# Two Helices on an Acidic, Phenylalanine-Lined Surface

## The surface and the starting binder

The surface covered here is built mostly from loops. One part is crowded with acidic side chains; another exposes phenylalanines and a methionine, with glycines and open backbone between them. A binder must therefore satisfy charge in one place and cover greasy rings in another. The target is an Activator of Hsp90 ATPase homologue 1/2-like C-terminal domain-containing protein from Bacillales, and the binder is a 90-residue miniprotein. All structures and binding effects described here are computed predictions, not laboratory measurements.

Target sequence: MSDQSFVYVTYIATSPEKLWEALTSPEFTQKYFFGTKVQSDWQEGSEVKYFRGNGELDVFGEVLKSKPHEILTFTWNHVDDSEREKPTVVTFELKQFNETVKLTLLHENLKEDDFFERDDTFMGLNNGWPAIISNLKSLMETGETLTPMDI

Starting binder sequence: GPSPAARRLIPRIIRVMIILRQELKDFSPALKELKELIKALEEAVSSGGSSAEEALSKAKKTRKTLRRRLEETRNRLRILSYQEVQLENQ

Structure prediction before any mutation:
């Protein structure tokens, strides 16, 4: 079966510059991404690494496109998923509308079995990205993330 | 430093994370073997082996189940790592 994509769209009352910083800085990712810290120079061709709060490597990739405050595309590989034929690809697209930024998350090169089909799970693409991005939105708009969520 | 309650909880969280890391290590070779099985079944179906169609369908369902469990384990590790660090910083 052909590759599939996951798309999530939200609107955040912030500036593109501030949202870009939140997407690219470990100081911010650790707050909304459940302690996860990103490490990258965010130059095209550079490595991207996401470390769990305890310092263990969780996700790694390569920057494919980086236009500050507009679009960020990088590959996404879990450390224990070496059987995947090609990396998945994450894109964050930022588009300003007045005092609001439309944030689009696109996750590509997915297979049908990368999706959870149950609506009672918080984990997976169906619920994981929405939870992370909802935390991000709360942090940008109020200075606080959402109430901690158990999984 | 951590409170007395946190000092009791942190070692338990670490023990659970050790177990979950081992599960991830165990899942990787299982998925590799399943990938090879699915490739072989797809070839058999393409060569006219109609009896392989049910086996292929079942193998694909098994792969989806294993990938789901792998994703759940990764998310649990992420959350537990977060909780452990928060408890240590209290």
């Amino acid at each position: 079966m052909s590759d599939q994509s996951f798309v999530y769209v939200t609107y955040i009352a912030t500036s593109p510059e501030k949202l870009w910083e939140a997407l690219t800085s470990p100081e911010f990712t650790q707050k909304y991404f459940f302690g996860t810290k990103v490490q990258s120079d965010w130059q095209e061709g550079s490595e991207v690494k996401y470390f769990r709060g305890n310092g263990e490597l969780d996700v790694f990739g390569e920057v494919l496109k980086s236009k500050p405050h507009e679009i960020l595309t990088f590959t996404w590989n879990h450390v224990d998923d070496s059987e995947r034929e090609k990396p998945t690809v994450v894109t964050f697209e930022l588009k300003q509308f007045n005092e609001t930024v439309k944030l689009t998350l696109l996750h590509e090169n997915l297979k049908e079995d990368d999706f959870f089909e149950r609506d009672d799970t918080f984990m997976g693409l169906n619920n994981g990205w929405p939870a992370i991005i909802s935390n991000l939105k709360s942090l940008m708009e109020t200075g606080e993330t959402l109430t901690p969520m158990d999984i | 430093g951590p409170s007395p309650a946190a000092r009791r909880l942190i070692p338990r969280i670490i023990r659970v994370m050790i177990i979950l890391r081992q599960e991830l290590k165990d899942f990787s070779p299982a998925l590799k073997e399943l990938k090879e099985l699915i490739k072989a079944l797809e070839e058999a179906v393409s060569s006219g082996g109609s009896s392989a169609e049910e086996a292929l369908s079942k193998a694909k369902k098994t792969r989806k189940t294993l990938r789901r469990r792998l994703e759940e384990t990764r998310n649990r590790l992420r959350i537990l790592s977060y909780q452990e660090v928060q408890l240590e910083n209290q």

The binder presents two helices. In the starting model, binder Arg67 on the second helix forms salt bridges with target Asp81 and Asp113. Further along that helix, binder Arg78 pairs with target Asp58 and lies against target Phe33 and Phe34. The first helix contributes Arg21, paired with target Glu56, and Lys35, which hydrogen-bonds to the backbone of target Glu83.

In each round, mutations are made to the parent sequence, the best design so far. A mutation is carried forward only if the prediction improves.

## The middle of the second helix, facing Phe33, Phe34 and Asp58

Round 1 combines four mutations. The binder with arginine 21 to isoleucine, glutamate 71 to tyrosine, arginine 78 to tyrosine and serine 81 to asparagine is predicted to outbind the parent sequence, and all four are carried forward. Arg21 gives up its salt bridge, leaving Ile21 only marginally in contact with target Asn54 and Glu56. Tyr71 keeps the old contact with target Phe116 and adds a hydrogen bond to Asp114. Tyr78 exchanges a salt bridge with Asp58 for a hydrogen bond, still covers Phe33 and Phe34, and reaches Met123. Asn81 hydrogen-bonds to the backbone of target Phe34 and Gly53. A likely reason for the gain is that tyrosine offers both an aromatic ring and a polar hydroxyl to a surface that mixes phenylalanines with acids. The four changes arrive together, so none can be credited alone.

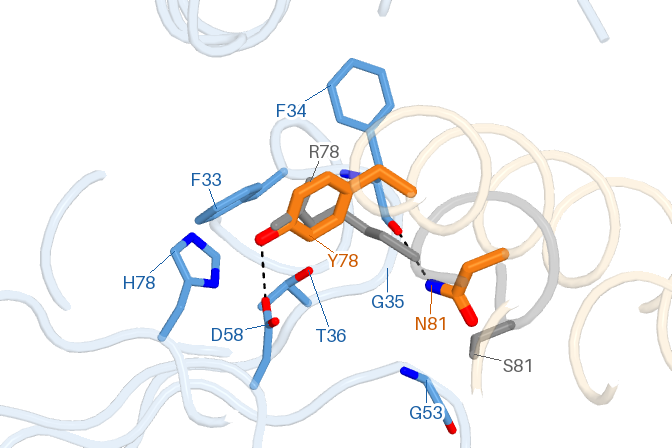
Arginine 78 to tyrosine and serine 81 to asparagine, with the old side chains in gray, the new ones in orange and target residues, including Phe33, Phe34, Gly53 and Asp58, in blue. Each close-up shows one of several predicted models, with close polar atoms joined by dashes; the text follows the consensus of the predictions, so the two can differ.

Round 2 returns to binder position 78. With tyrosine 78 to glutamate and leucine 80 to methionine, the interaction is predicted to be severely undermined, so the parent sequence stands. The model no longer places the binder reliably, and new contacts cannot be read. In the parent, Tyr78 touches Phe33, Phe34 and Met123 and hydrogen-bonds to Asp58, while Leu80 has no steady contact with the target. Glutamate probably suits this site poorly because it brings a negative charge towards Asp58 and has no ring for the phenylalanines. The accompanying change at 80 keeps this from being a clean test.

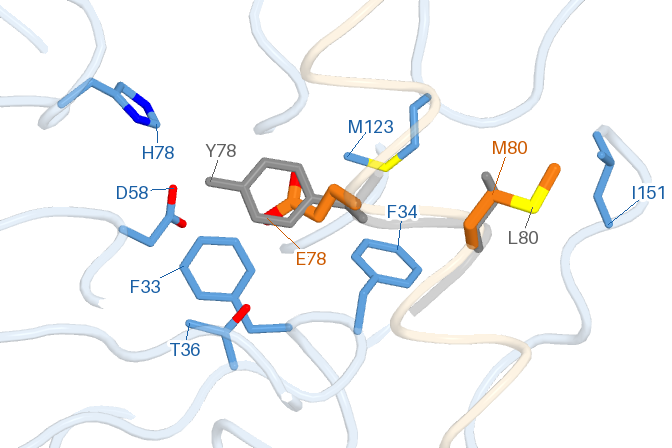
Tyrosine 78 to glutamate and leucine 80 to methionine, laid onto the earlier design's pose near target Phe33, Phe34, Asp58 and Met123.

Round 3 tests one residue. The binder bearing asparagine 81 to serine is predicted to underperform the parent sequence by a wide margin, and Asn81 is retained. Asn81 uses its side chain to hydrogen-bond to the backbone of target Phe34 and Gly53. No dependable pose emerges for the serine variant. Serine is polar too, but shorter, and may not span the same gap. The starting binder also carried serine here, but with different neighbors, so the size of this loss belongs to the present context.

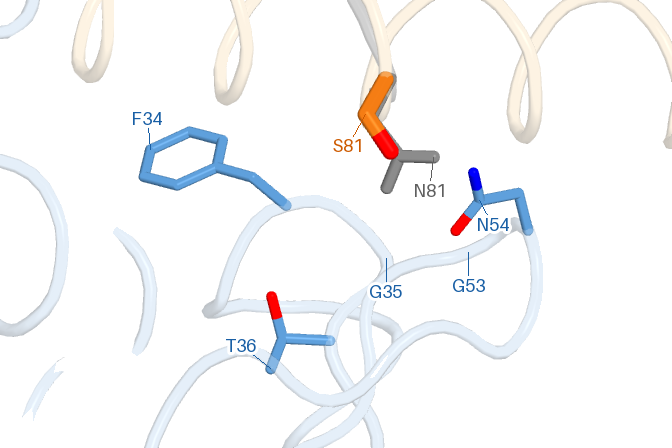
Asparagine 81 to serine, laid onto the earlier design's pose beside target Phe34, Gly35, Gly53 and Asn54.

Round 4 moves to position 75, also on the second helix. For the asparagine 75 to threonine variant, predicted affinity for the target stays level with the parent sequence, which is kept. Asn75 rests against target Met123, and so does Thr75. Elsewhere, binder Lys25 gains a salt bridge with target Glu56, without a visible benefit overall. The two side chains are probably interchangeable here because both are small and polar.

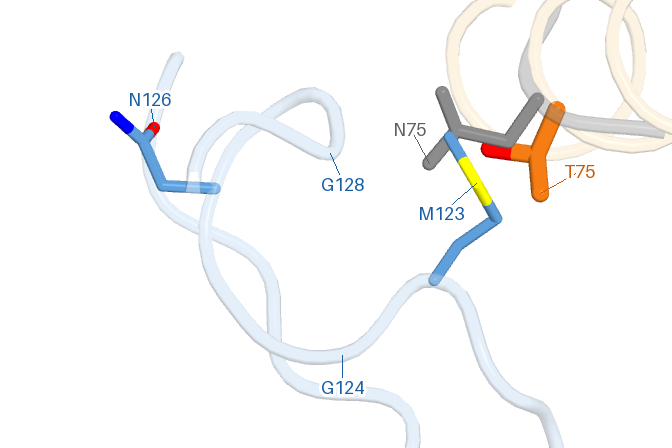
Asparagine 75 to threonine beside target Met123, Gly124 and Asn126.

Round 5 changes four positions along the same helix. The binder with glutamate 72 to tryptophan, leucine 80 to tyrosine, tyrosine 82 to phenylalanine and glutamine 83 to glutamate is predicted to fall far short of the parent sequence, and none of the four is kept. In the parent, Glu72 forms a salt bridge with target Arg118, Tyr82 contacts Phe34 and hydrogen-bonds to Thr145, and Gln83 touches Ile151. The new pose is too uncertain to show what replaces these. One plausible contributor is the loss of charge at 72, since tryptophan cannot pair with Arg118. The round does not separate that from the other three changes.

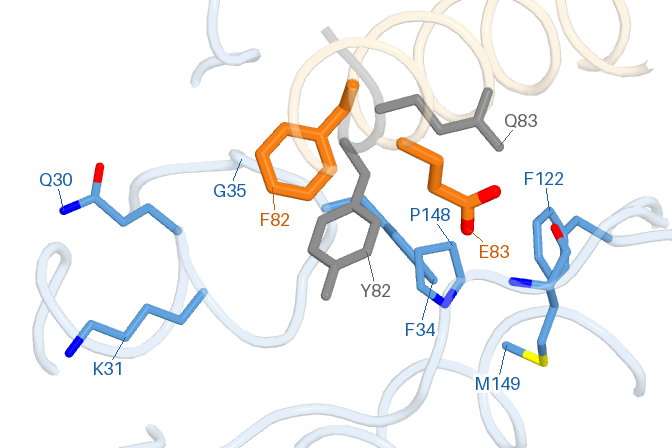
Tyrosine 82 to phenylalanine and glutamine 83 to glutamate near target Phe34, Phe122 and Pro148.

## The end of the second helix, near Gln30, Lys31 and Pro148

Round 6 works at the helix's far end. With valine 85 to phenylalanine and glutamine 86 to lysine, the interaction is predicted to be reinforced, and both mutations join the parent sequence. Neither original residue holds a steady contact. Phe85 now lies against target Gln30, Lys31 and Gly35, whereas Lys86 only grazes Thr145 and Pro148. The larger ring at 85 likely covers surface that valine could not reach, although the pair was not tested separately.

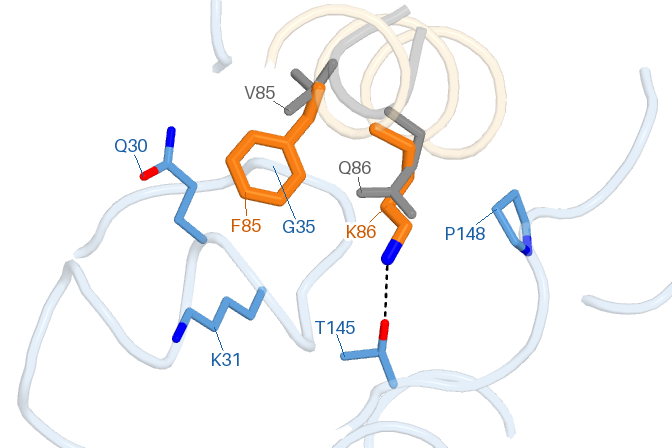
Valine 85 to phenylalanine and glutamine 86 to lysine near target Gln30, Lys31, Gly35 and Pro148.

Round 7 repeats an earlier mutation in this new setting. The binder bearing asparagine 75 to threonine is predicted to perform like the parent sequence, so Asn75 remains. The contact with target Met123 again survives. Around it, binder Arg67 gains a salt bridge with Asp113 and Leu70 meets Asp80, while Tyr71 loses Asn126 and Ile79 trades Met123 for Phe122. These small shifts seem to balance out.

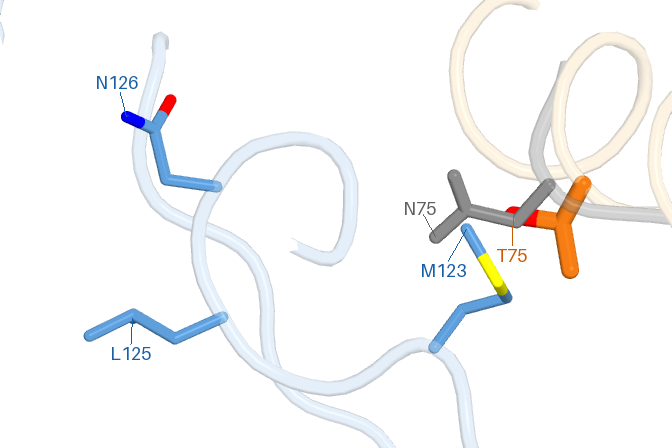
Asparagine 75 to threonine, in the updated binder, beside target Met123, Leu125 and Asn126.

Round 8 spreads four mutations over both helices. For the variant with leucine 31 to asparagine, lysine 64 to tryptophan, asparagine 75 to phenylalanine and leucine 77 to aspartate, predicted affinity for the target falls sharply relative to the parent sequence, which is unchanged. The parent's Lys64 lies against target Phe116, Asn75 against Met123 and Leu77 against Arg52; Leu31 is only loosely near Glu83. With no trustworthy pose for the variant, the contacts do not reveal which change matters. Opposite charges at Asp77 and Arg52 might even have been expected to help.

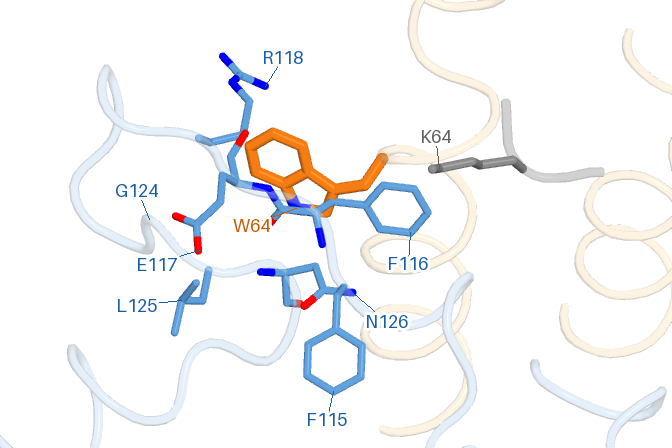
Lysine 64 to tryptophan, laid onto the earlier design's pose near target Phe116, Arg118 and Leu125.

Round 9 pairs a change at each end of the second helix. The binder with arginine 63 to histidine and tyrosine 82 to tryptophan is predicted to outbind the parent sequence, and both mutations are carried forward. Arg63 loses its salt bridge with target Asp113; His63 instead hydrogen-bonds to Glu83. Trp82 gives up the hydrogen bond to Thr145 but still covers Phe34 and Pro148, and its backbone hydrogen-bonds to that of Phe34. On the first helix, binder Ser28 gains hydrogen bonds to target Asp80 and Ser82. Tryptophan's broad aromatic surface plausibly suits Phe34 and Pro148, but the share owed to each mutation is unknown.

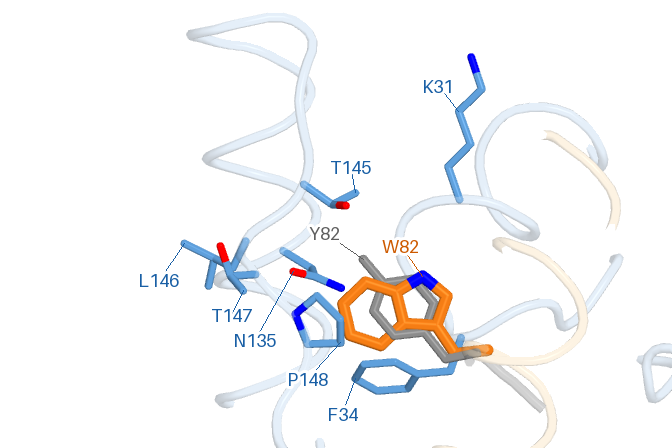
Tyrosine 82 to tryptophan near target Phe34, Asn135, Thr145 and Pro148.

## The charged stretch and the Phe122–Met123 patch

Round 10 alters the binder's charge pattern. With arginine 67 to leucine, glutamate 72 to arginine, leucine 77 to phenylalanine and lysine 86 to alanine, the interaction is predicted to be badly undermined, and the parent sequence holds. Arg67 forms salt bridges with target Asp81, Glu83, Asp113 and Asp114, and Glu72 pairs with Arg118. The variant yields no reliable pose. Lost charge pairing is a reasonable suspect: leucine is neutral, and arginine at 72 has the same sign as Arg118. The four changes remain entangled.

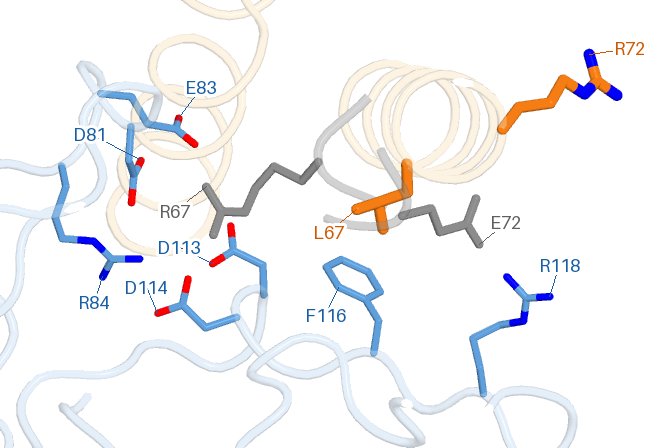
Arginine 67 to leucine and glutamate 72 to arginine, laid onto the earlier design's pose near target Asp81, Asp113, Asp114 and Arg118.

Round 11 tests position 72 again, alongside 85. The binder bearing glutamate 72 to glycine and phenylalanine 85 to tyrosine is predicted to underperform the parent sequence greatly, and neither mutation is kept. Gly72 has no side chain with which to pair with target Arg118, a likely part of the loss. Tyr85 still meets Gln30 and Lys31 but leaves Gly35. Binder Lys64, Arg67 and Arg68 also all lose contact with target Phe116. The separate costs cannot be assigned.

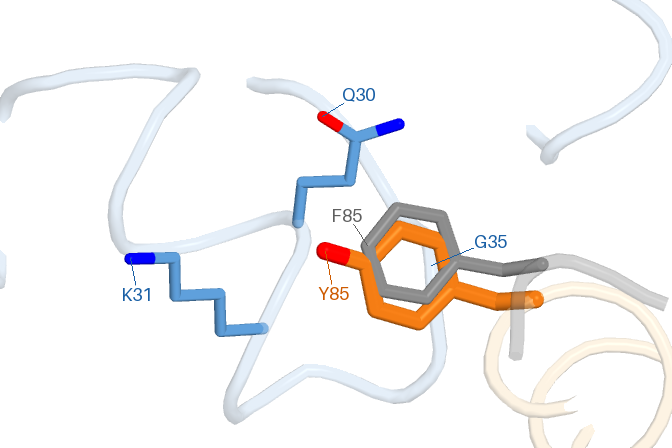
Phenylalanine 85 to tyrosine beside target Gln30, Lys31 and Gly35.

Round 12 is a single substitution. For the isoleucine 79 to methionine variant, predicted affinity for the target rises relative to the parent sequence, and Met79 is carried forward. Ile79 touches target Phe34, Met123 and Ile151. Met79 keeps the first two and exchanges Ile151 for Phe122. Methionine's longer, unbranched side chain probably fits better between these greasy neighbors.

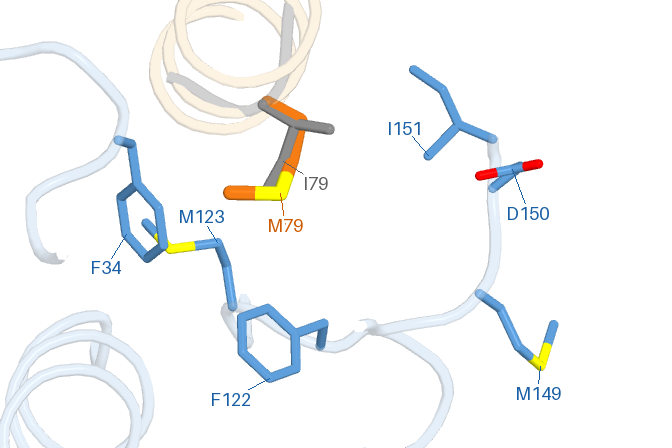
Isoleucine 79 to methionine near target Phe34, Phe122, Met123 and Ile151.

## The first helix, and Tyr71 across from it

Round 13 examines the first helix near target Glu56. The binder with lysine 25 to glutamine is predicted to match the parent sequence, so Lys25 stays. Lys25 has only a faint contact with Glu56, and Gln25 has none. That leaves little to lose, which probably explains the level result.

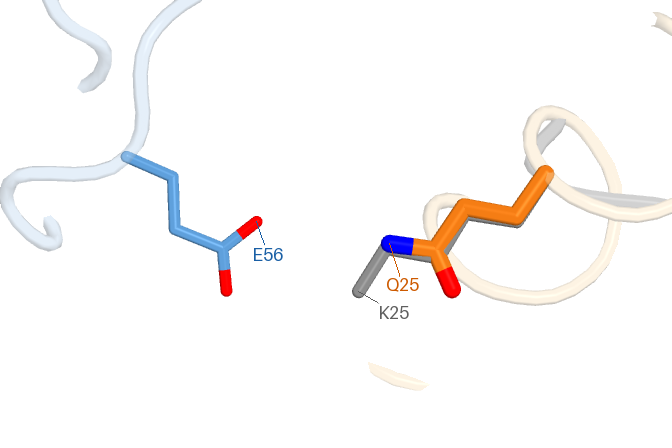
Lysine 25 to glutamine near target Glu56.

Round 14 changes two neighboring residues on this helix. With methionine 17 to isoleucine and isoleucine 18 to aspartate, the interaction is predicted to be strongly undermined, and both mutations are dropped. Neither original residue steadily touches the target, so the contacts do not explain the result. A charge at 18 might disturb the binder's own packing, but this remains a guess.

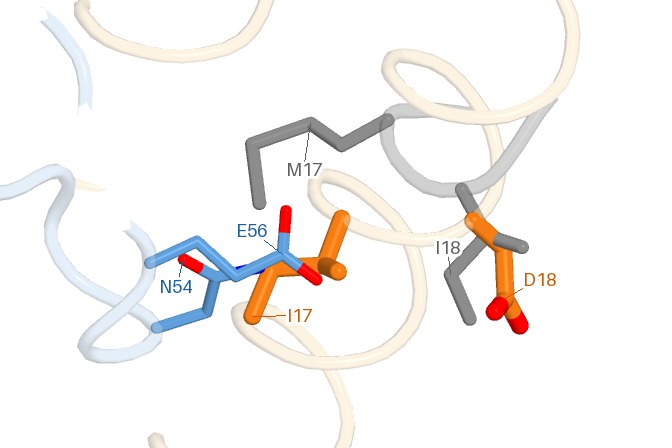
Methionine 17 to isoleucine and isoleucine 18 to aspartate, laid onto the earlier design's pose near target Asn54 and Glu56.

Round 15 touches both helices. The binder bearing lysine 25 to tyrosine and tyrosine 71 to threonine is predicted to underperform the parent sequence by a large margin, and the parent is retained. Tyr71 hydrogen-bonds to target Asp114 and covers Phe116 and Asn126. Threonine has no aromatic ring to cover Phe116, a plausible reason for the loss. Tyrosine at 25 was never tested alone, so its part is open.

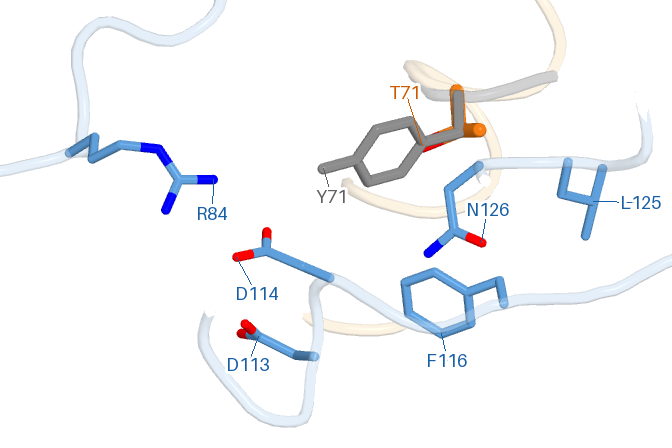
Tyrosine 71 to threonine, laid onto the earlier design's pose near target Asp114, Phe116 and Asn126.

## The assembled interface

The overall best design is the parent sequence left by round 12, predicted to bind far better than the starting binder.

Final binder sequence: GPSPAARRLIPRIIRVMIILIQELKDFSPALKELKELIKALEEAVSSGGSSAEEALSKAKKTHKTLRRRLYETRNRLYMLNWQEFKLENQ

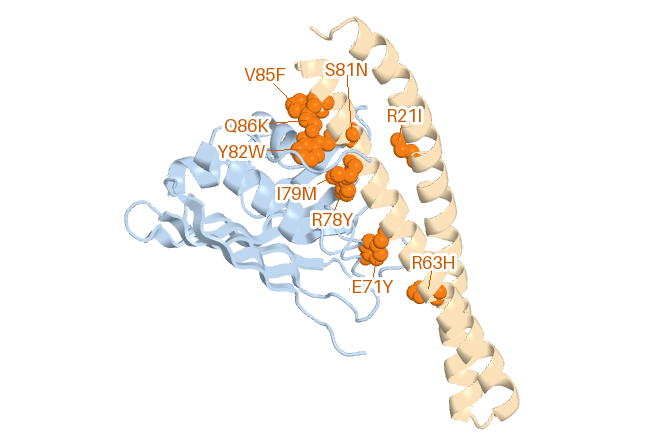
The whole final complex, with the target in pale blue, the binder in pale orange and the side chains that differ from the start as orange spheres.

## What this target wants from a binder

The predictions favor a second helix that does most of the work. Towards the target's acids, they favor Arg67 for Asp81, Glu83, Asp113 and Asp114, and Tyr71 for Asp114 and Phe116. Glu72 deserves protection as the partner of Arg118: all three replacements coincide with large losses, though always in company.

Over the phenylalanine patch, the favored side chains are aromatic or long and greasy: Tyr78, Met79, Trp82 and Phe85. Only Met79 has its benefit isolated. Asn81 is the clearest polar requirement, since serine alone costs dearly. Position 75 accepts asparagine or threonine, and position 25 accepts lysine or glutamine.

The predictions advise against placing negative charge near Asp58, removing positive charge facing the acidic loops, or shortening the side chain that reaches the backbone around Phe34. They also counsel caution at positions 17 and 18: a residue that never touches the target may still matter.